Side-chain substitutions in a minibinder against a Kocuria cupin

An asparagine on a loop of the target, a cupin from Kocuria, forms hydrogen bonds with a short stretch of helix in the starting design, a 90-residue minibinder. The rest of the site combines histidines, charged side chains and a hydrophobic patch. Every structure and binding outcome described here comes from computation, and none from experiment.

Target sequence: MRHLNEIALQHLNEARHNGHGRSSERLLHQRVLRQTLVALKEGTVLAEHNAPYAGSLQILHGRIRVTSGEDLVLEAGQLHVLPVERHSVEALEDAVLLLTAVTGIEDAAE

Starting binder: GISEAELNKAIDKYFTDEEQDLISFIYLGIQFLGKDKDQKEFKRIVADPKNAIKGFSSLKEKLKKRYGERMRDSYKLFDKLIKLAKKRLQ

The first variant changes binder aspartate 17 to lysine, at a position in helix 2 with no lasting contact with the target. Predicted binding is improved, and this becomes the best design so far. Lys17 only grazes target Gly19, while binder Leu33 loses contacts with target Arg34 and Thr103, so the contacts do not explain the gain.

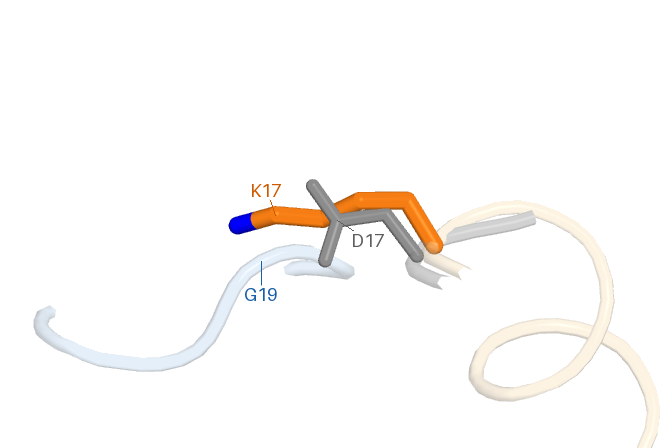
Aspartate 17 to lysine near target Gly19, with the old side chain gray, the new one orange and target residues blue. The close-ups each come from a single predicted structure, whose polar contacts are dashed; only those that persist from model to model count as bonds in the text.

Next comes aspartate 73 to threonine in helix 5. The aspartate rests against target His49, hydrogen bonds with the loop asparagine, Asn50, and forms a salt bridge with target Arg86. The modelled interaction gets weaker, so Asp73 stays. Threonine keeps the His49 contact and its own backbone bond to Asn50, but loses the salt bridge and the bond to the Asn50 backbone. Its branched shape may suit this loop less well.

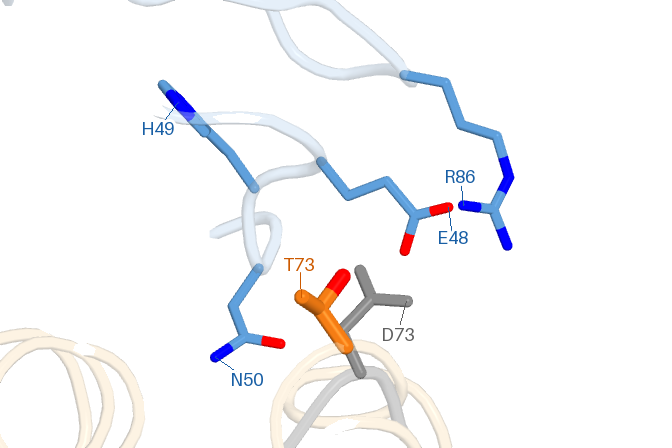
Aspartate 73 to threonine, with target Glu48, His49, Asn50 and Arg86.

Leucine 33 to histidine, at the end of helix 2, is paired with lysine 35 to proline in the following loop. The leucine lies against target Asn50 and Pro52, and the lysine against target His29 and Glu110. Predicted binding is greatly reduced, and both substitutions are dropped. The binder can no longer be placed reliably. A polar ring may spoil the packing, or proline may distort the loop, but their effects cannot be separated.

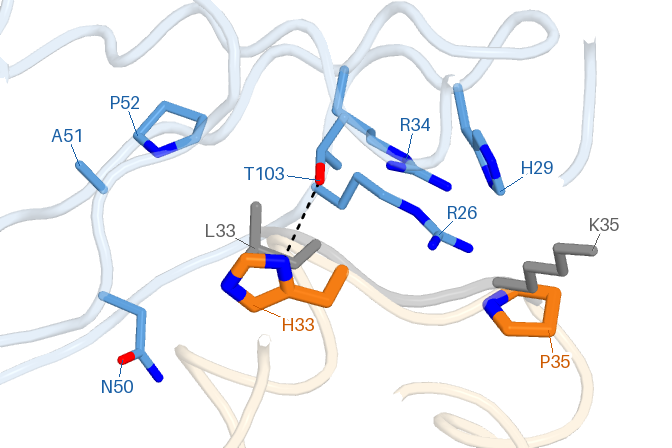
Leucine 33 to histidine and lysine 35 to proline, with target residues including His29, Arg34, Asn50 and Pro52.

Another variant combines leucine 28 to tyrosine with glutamine 31 to serine, both in helix 2. Leu28 touches target Val38 and Leu46, while Gln31 hydrogen bonds with target Ser24 and lies along Glu25 and Arg26. This variant is predicted to bind far worse and is set aside. No dependable arrangement emerges. Tyrosine could crowd the hydrophobic patch, and serine could be too short to reach the strand.

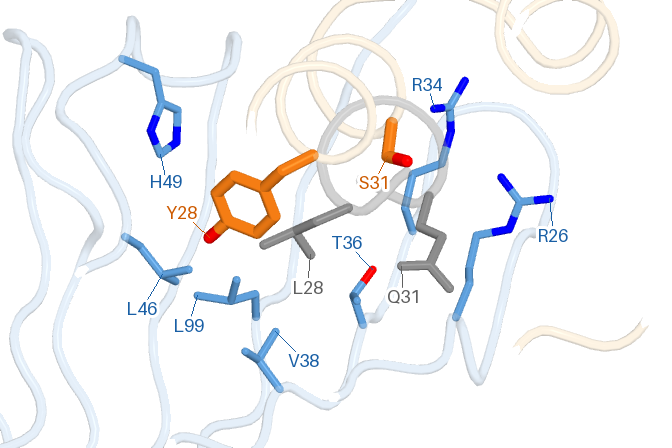
Leucine 28 to tyrosine and glutamine 31 to serine, with target residues including Arg26, Thr36, Val38 and Leu46.

Glutamine 31 to glutamate alters the same partner of target Ser24, this time alongside aspartate 36 to valine in helix 3, where the aspartate forms a salt bridge with target Arg26. The modelled interaction gets much weaker, and neither change is kept. The binder's position is uncertain. Either substitution could be responsible, since glutamate lacks the amide's hydrogen bond donor and valine cannot pair with a charge.

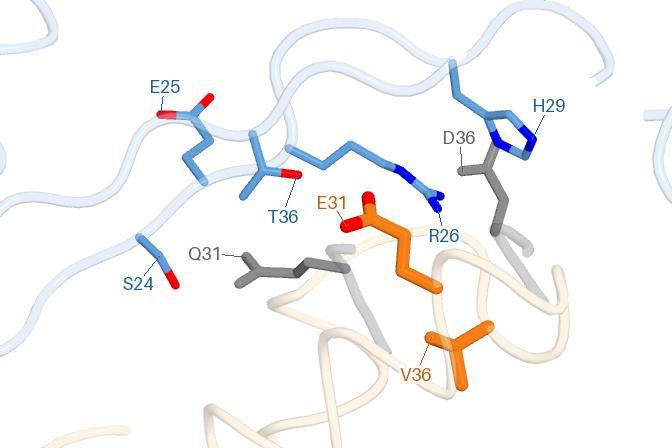
Glutamine 31 to glutamate and aspartate 36 to valine, laid onto the earlier design's pose, with target Ser24, Glu25, Arg26, His29 and Thr36.

In helix 5, arginine 72 to glutamate reverses the charge of a residue that sits near target Arg86 and bonds through its backbone to target Asn50. Predicted binding is sharply reduced, so arginine remains. Removing a repulsion might have been expected to help, and without a reliable model of the complex the result is unexplained.

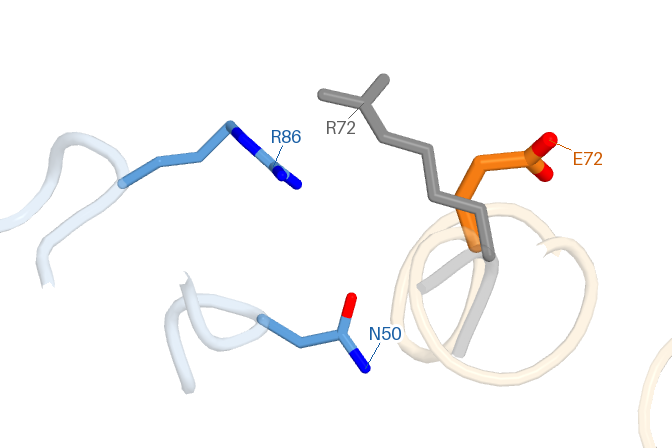
Arginine 72 to glutamate, with target Asn50 and Arg86.

Arginine 72 to serine is then tried together with phenylalanine 32 to isoleucine. Binder Phe32, in helix 2, nestles among target Pro52, Leu82, Leu99 and Ala101. The variant is predicted to bind better, and both substitutions join Lys17 in the best design so far. Ile32 keeps Leu99 and adds a backbone hydrogen bond to target Arg34, as does its neighbor Leu33. Ser72 adds a hydrogen bond to target Asn50 and removes the positive charge near Arg86. Either change, or both, may help the binder settle.

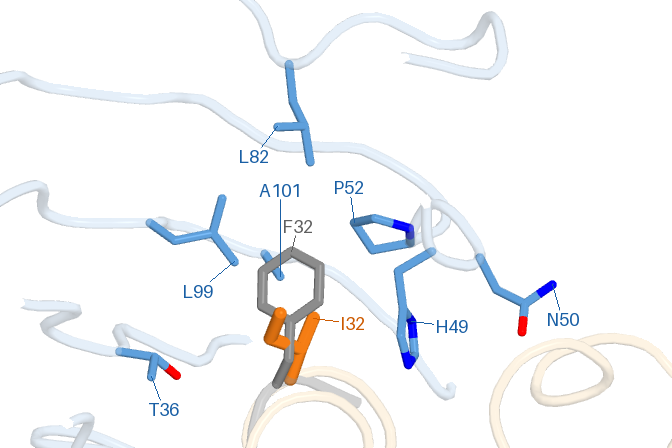
Phenylalanine 32 to isoleucine, with target residues including Pro52, Leu82, Leu99 and Ala101.

Phenylalanine 25 to asparagine in helix 2 comes with methionine 71 to arginine in helix 5. The ring lies against target Arg22, Leu46 and Ala47, whereas the methionine just brushes target Asn50. Predicted binding is essentially unchanged, and the pair is not adopted. Asn25 gives up Arg22 and Leu46 but bonds to the Ala47 backbone, and Arg71 remains peripheral. Binder Asn8 also gains hydrogen bonds to target His20 and Ser23, so new polar contacts may offset lost packing.

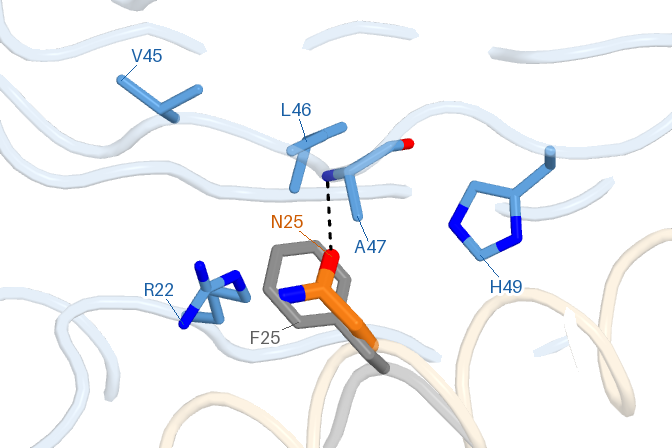
Phenylalanine 25 to asparagine, with target Arg22, Val45, Leu46, Ala47 and His49.

Aspartate 73 to serine revisits the residue that engages target His49, Asn50 and Arg86. The modelled interaction gets far weaker, and aspartate is retained. Serine preserves only the bond from its own backbone to Asn50, probably because it is too small to span the site.

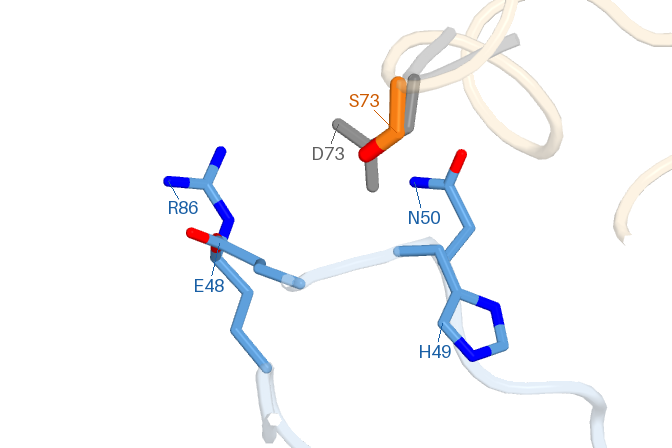
Aspartate 73 to serine, with target Glu48, His49, Asn50 and Arg86.

The next variant carries isoleucine 30 to valine in helix 2 and arginine 70 to tyrosine in helix 5. Ile30 hardly reaches target Arg26, while Arg70 forms a salt bridge with target Glu106. Predicted binding is reduced, and both are discarded. Val30 stays marginal, and Tyr70 trades the salt bridge for packing and hydrogen bonds with target Tyr53 and Thr103. Binder Phe25 also loses target Arg22, so the new contacts may come at a cost elsewhere.

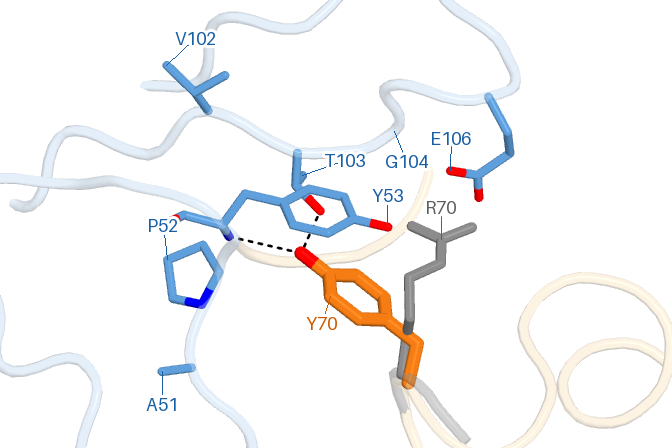
Arginine 70 to tyrosine, with target residues including Tyr53, Thr103 and Glu106.

Arginine 70 to histidine changes that partner of Glu106 again, now with glutamine 20 to threonine, at a helix 2 position touching target His20. The modelled interaction is about as strong as before, and the best design so far stands. Thr20 keeps His20, and His70 merely skims target Asn50. The salt bridge may be dispensable, or new contacts from binder helix 1 to target His11 and His20 may compensate.

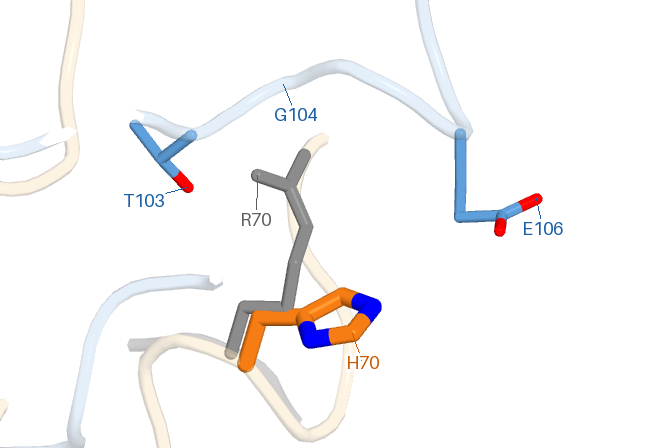
Arginine 70 to histidine, with target Thr103, Gly104 and Glu106.

Aspartate 73 to glutamine puts a longer, neutral side chain where the acid meets target His49, Asn50 and Arg86. This variant is predicted to bind much worse and is not kept. Glutamine lies against target Glu48, His49 and Asn50, but lacks the salt bridge and the side-chain hydrogen bonds. Its extra length probably misplaces the polar tip.

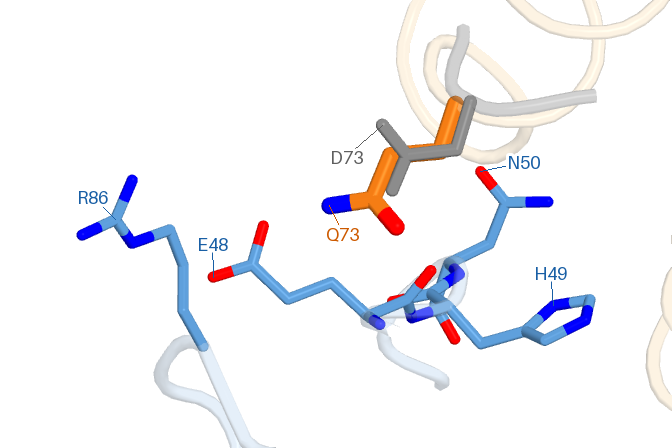
Aspartate 73 to glutamine, with target Glu48, His49, Asn50 and Arg86.

Phenylalanine 25 to aspartate replaces the ring beside target Arg22, Leu46 and Ala47 with an acid. Predicted binding is improved, making this the best design so far. Asp25 forms a salt bridge with Arg22, bonds to the Ala47 backbone, and uses its own backbone to bond with target His49. Binder Asn8 again engages target His20 and Ser23. The Asn25 variant had the Ala47 and Asn8 bonds without a gain, which points to the charge pair or the His49 bond, although its second substitution clouds the comparison.

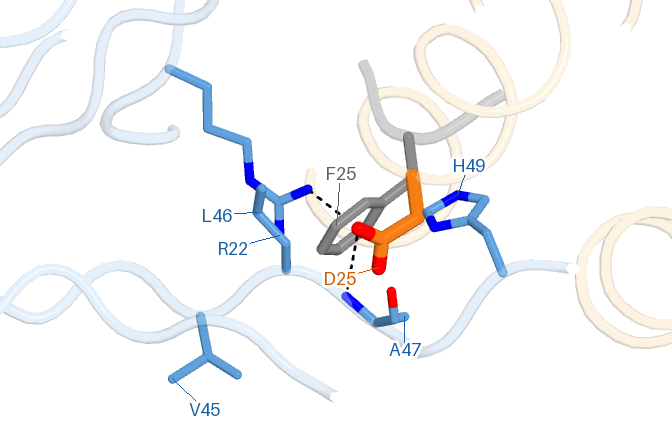
Phenylalanine 25 to aspartate, with target Arg22, Val45, Leu46, Ala47 and His49.

On this background, aspartate 73 to asparagine places an amide of similar size against target His49, Asn50 and Arg86. Predicted binding is roughly unchanged, and Asp73 stays. Asparagine retains packing and its own backbone bond with Asn50 but loses the other contacts, including the salt bridge. Set beside threonine, serine and glutamine, this suggests that size and shape matter more here than charge.

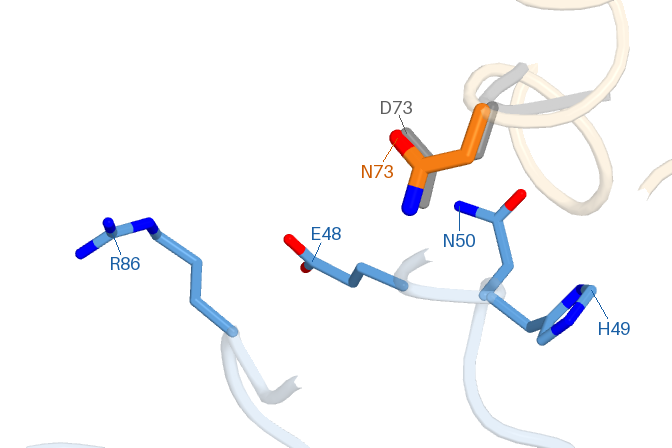
Aspartate 73 to asparagine, with target Glu48, His49, Asn50 and Arg86.

In helix 1, isoleucine 11 to lysine changes a residue that leans on target His20. The modelled interaction gets much weaker, so isoleucine is kept. Lys11 still touches His20 and adds a hydrogen bond to it, but binder Asn8 loses its hold on target His20 and Ser23. Lysine may displace a better arrangement, despite other new contacts nearby.

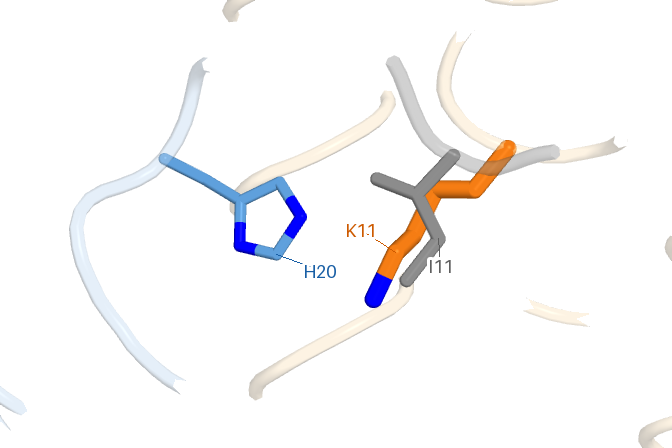
Isoleucine 11 to lysine, with target His20.

Serine 74 to histidine enlarges a helix 5 residue in faint contact with target Asn50. The variant is predicted to bind worse, and serine remains. His74 rests on target His49, while binder Asp25 loses its contacts with target Ala47 and His49. The ring seems to compete with Asp25 for this loop.

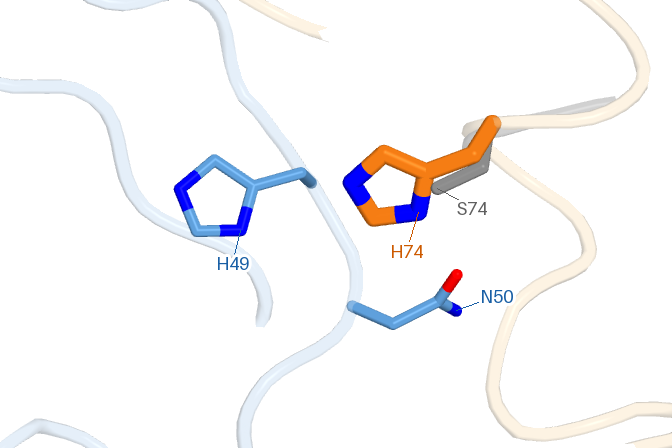
Serine 74 to histidine, with target His49 and Asn50.

The best design overall carries aspartate 17 to lysine, phenylalanine 25 to aspartate, phenylalanine 32 to isoleucine and arginine 72 to serine. It is predicted to bind far better than the start, with a confidently modelled interface.

Final binder: GISEAELNKAIDKYFTKEEQDLISDIYLGIQILGKDKDQKEFKRIVADPKNAIKGFSSLKEKLKKRYGERMSDSYKLFDKLIKLAKKRLQ

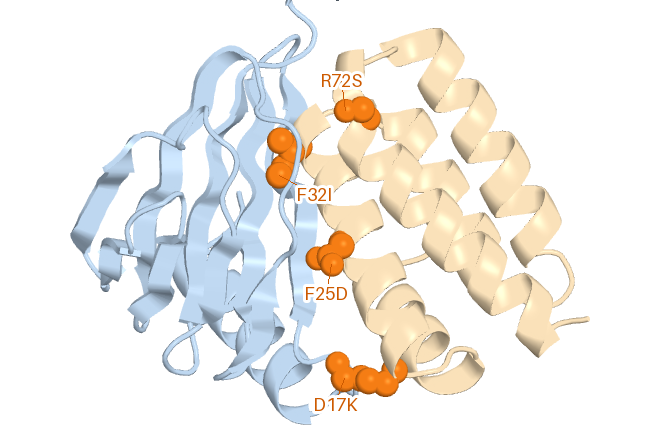
The final complex, with the target pale blue, the binder pale orange and side chains that differ from the start as orange spheres.

The predictions favor a binder that meets the target loop from Ala47 to Asn50 with compact polar side chains: aspartate at binder position 25, which also pairs with target Arg22, aspartate or asparagine at 73, and serine at 72 and 74. They favor aliphatic residues at binder positions 28, 32 and 33 over target Leu46, Pro52 and Leu99, flanked by binder Gln31 bonding to target Ser24 and binder Asp36 pairing with target Arg26. Support for that group and for Ser72 comes from paired substitutions, so individual roles are less certain. Near target Gly19 and His20, the preferred design has Asn8, Ile11 and Lys17.

The predictions disfavor threonine, serine or glutamine at binder position 73, glutamate at 72, histidine at 74 and lysine at 11. The last two suggest a broader caution for this target: a side chain that gains a contact of its own can cost more by disturbing its neighbors' hydrogen bonds.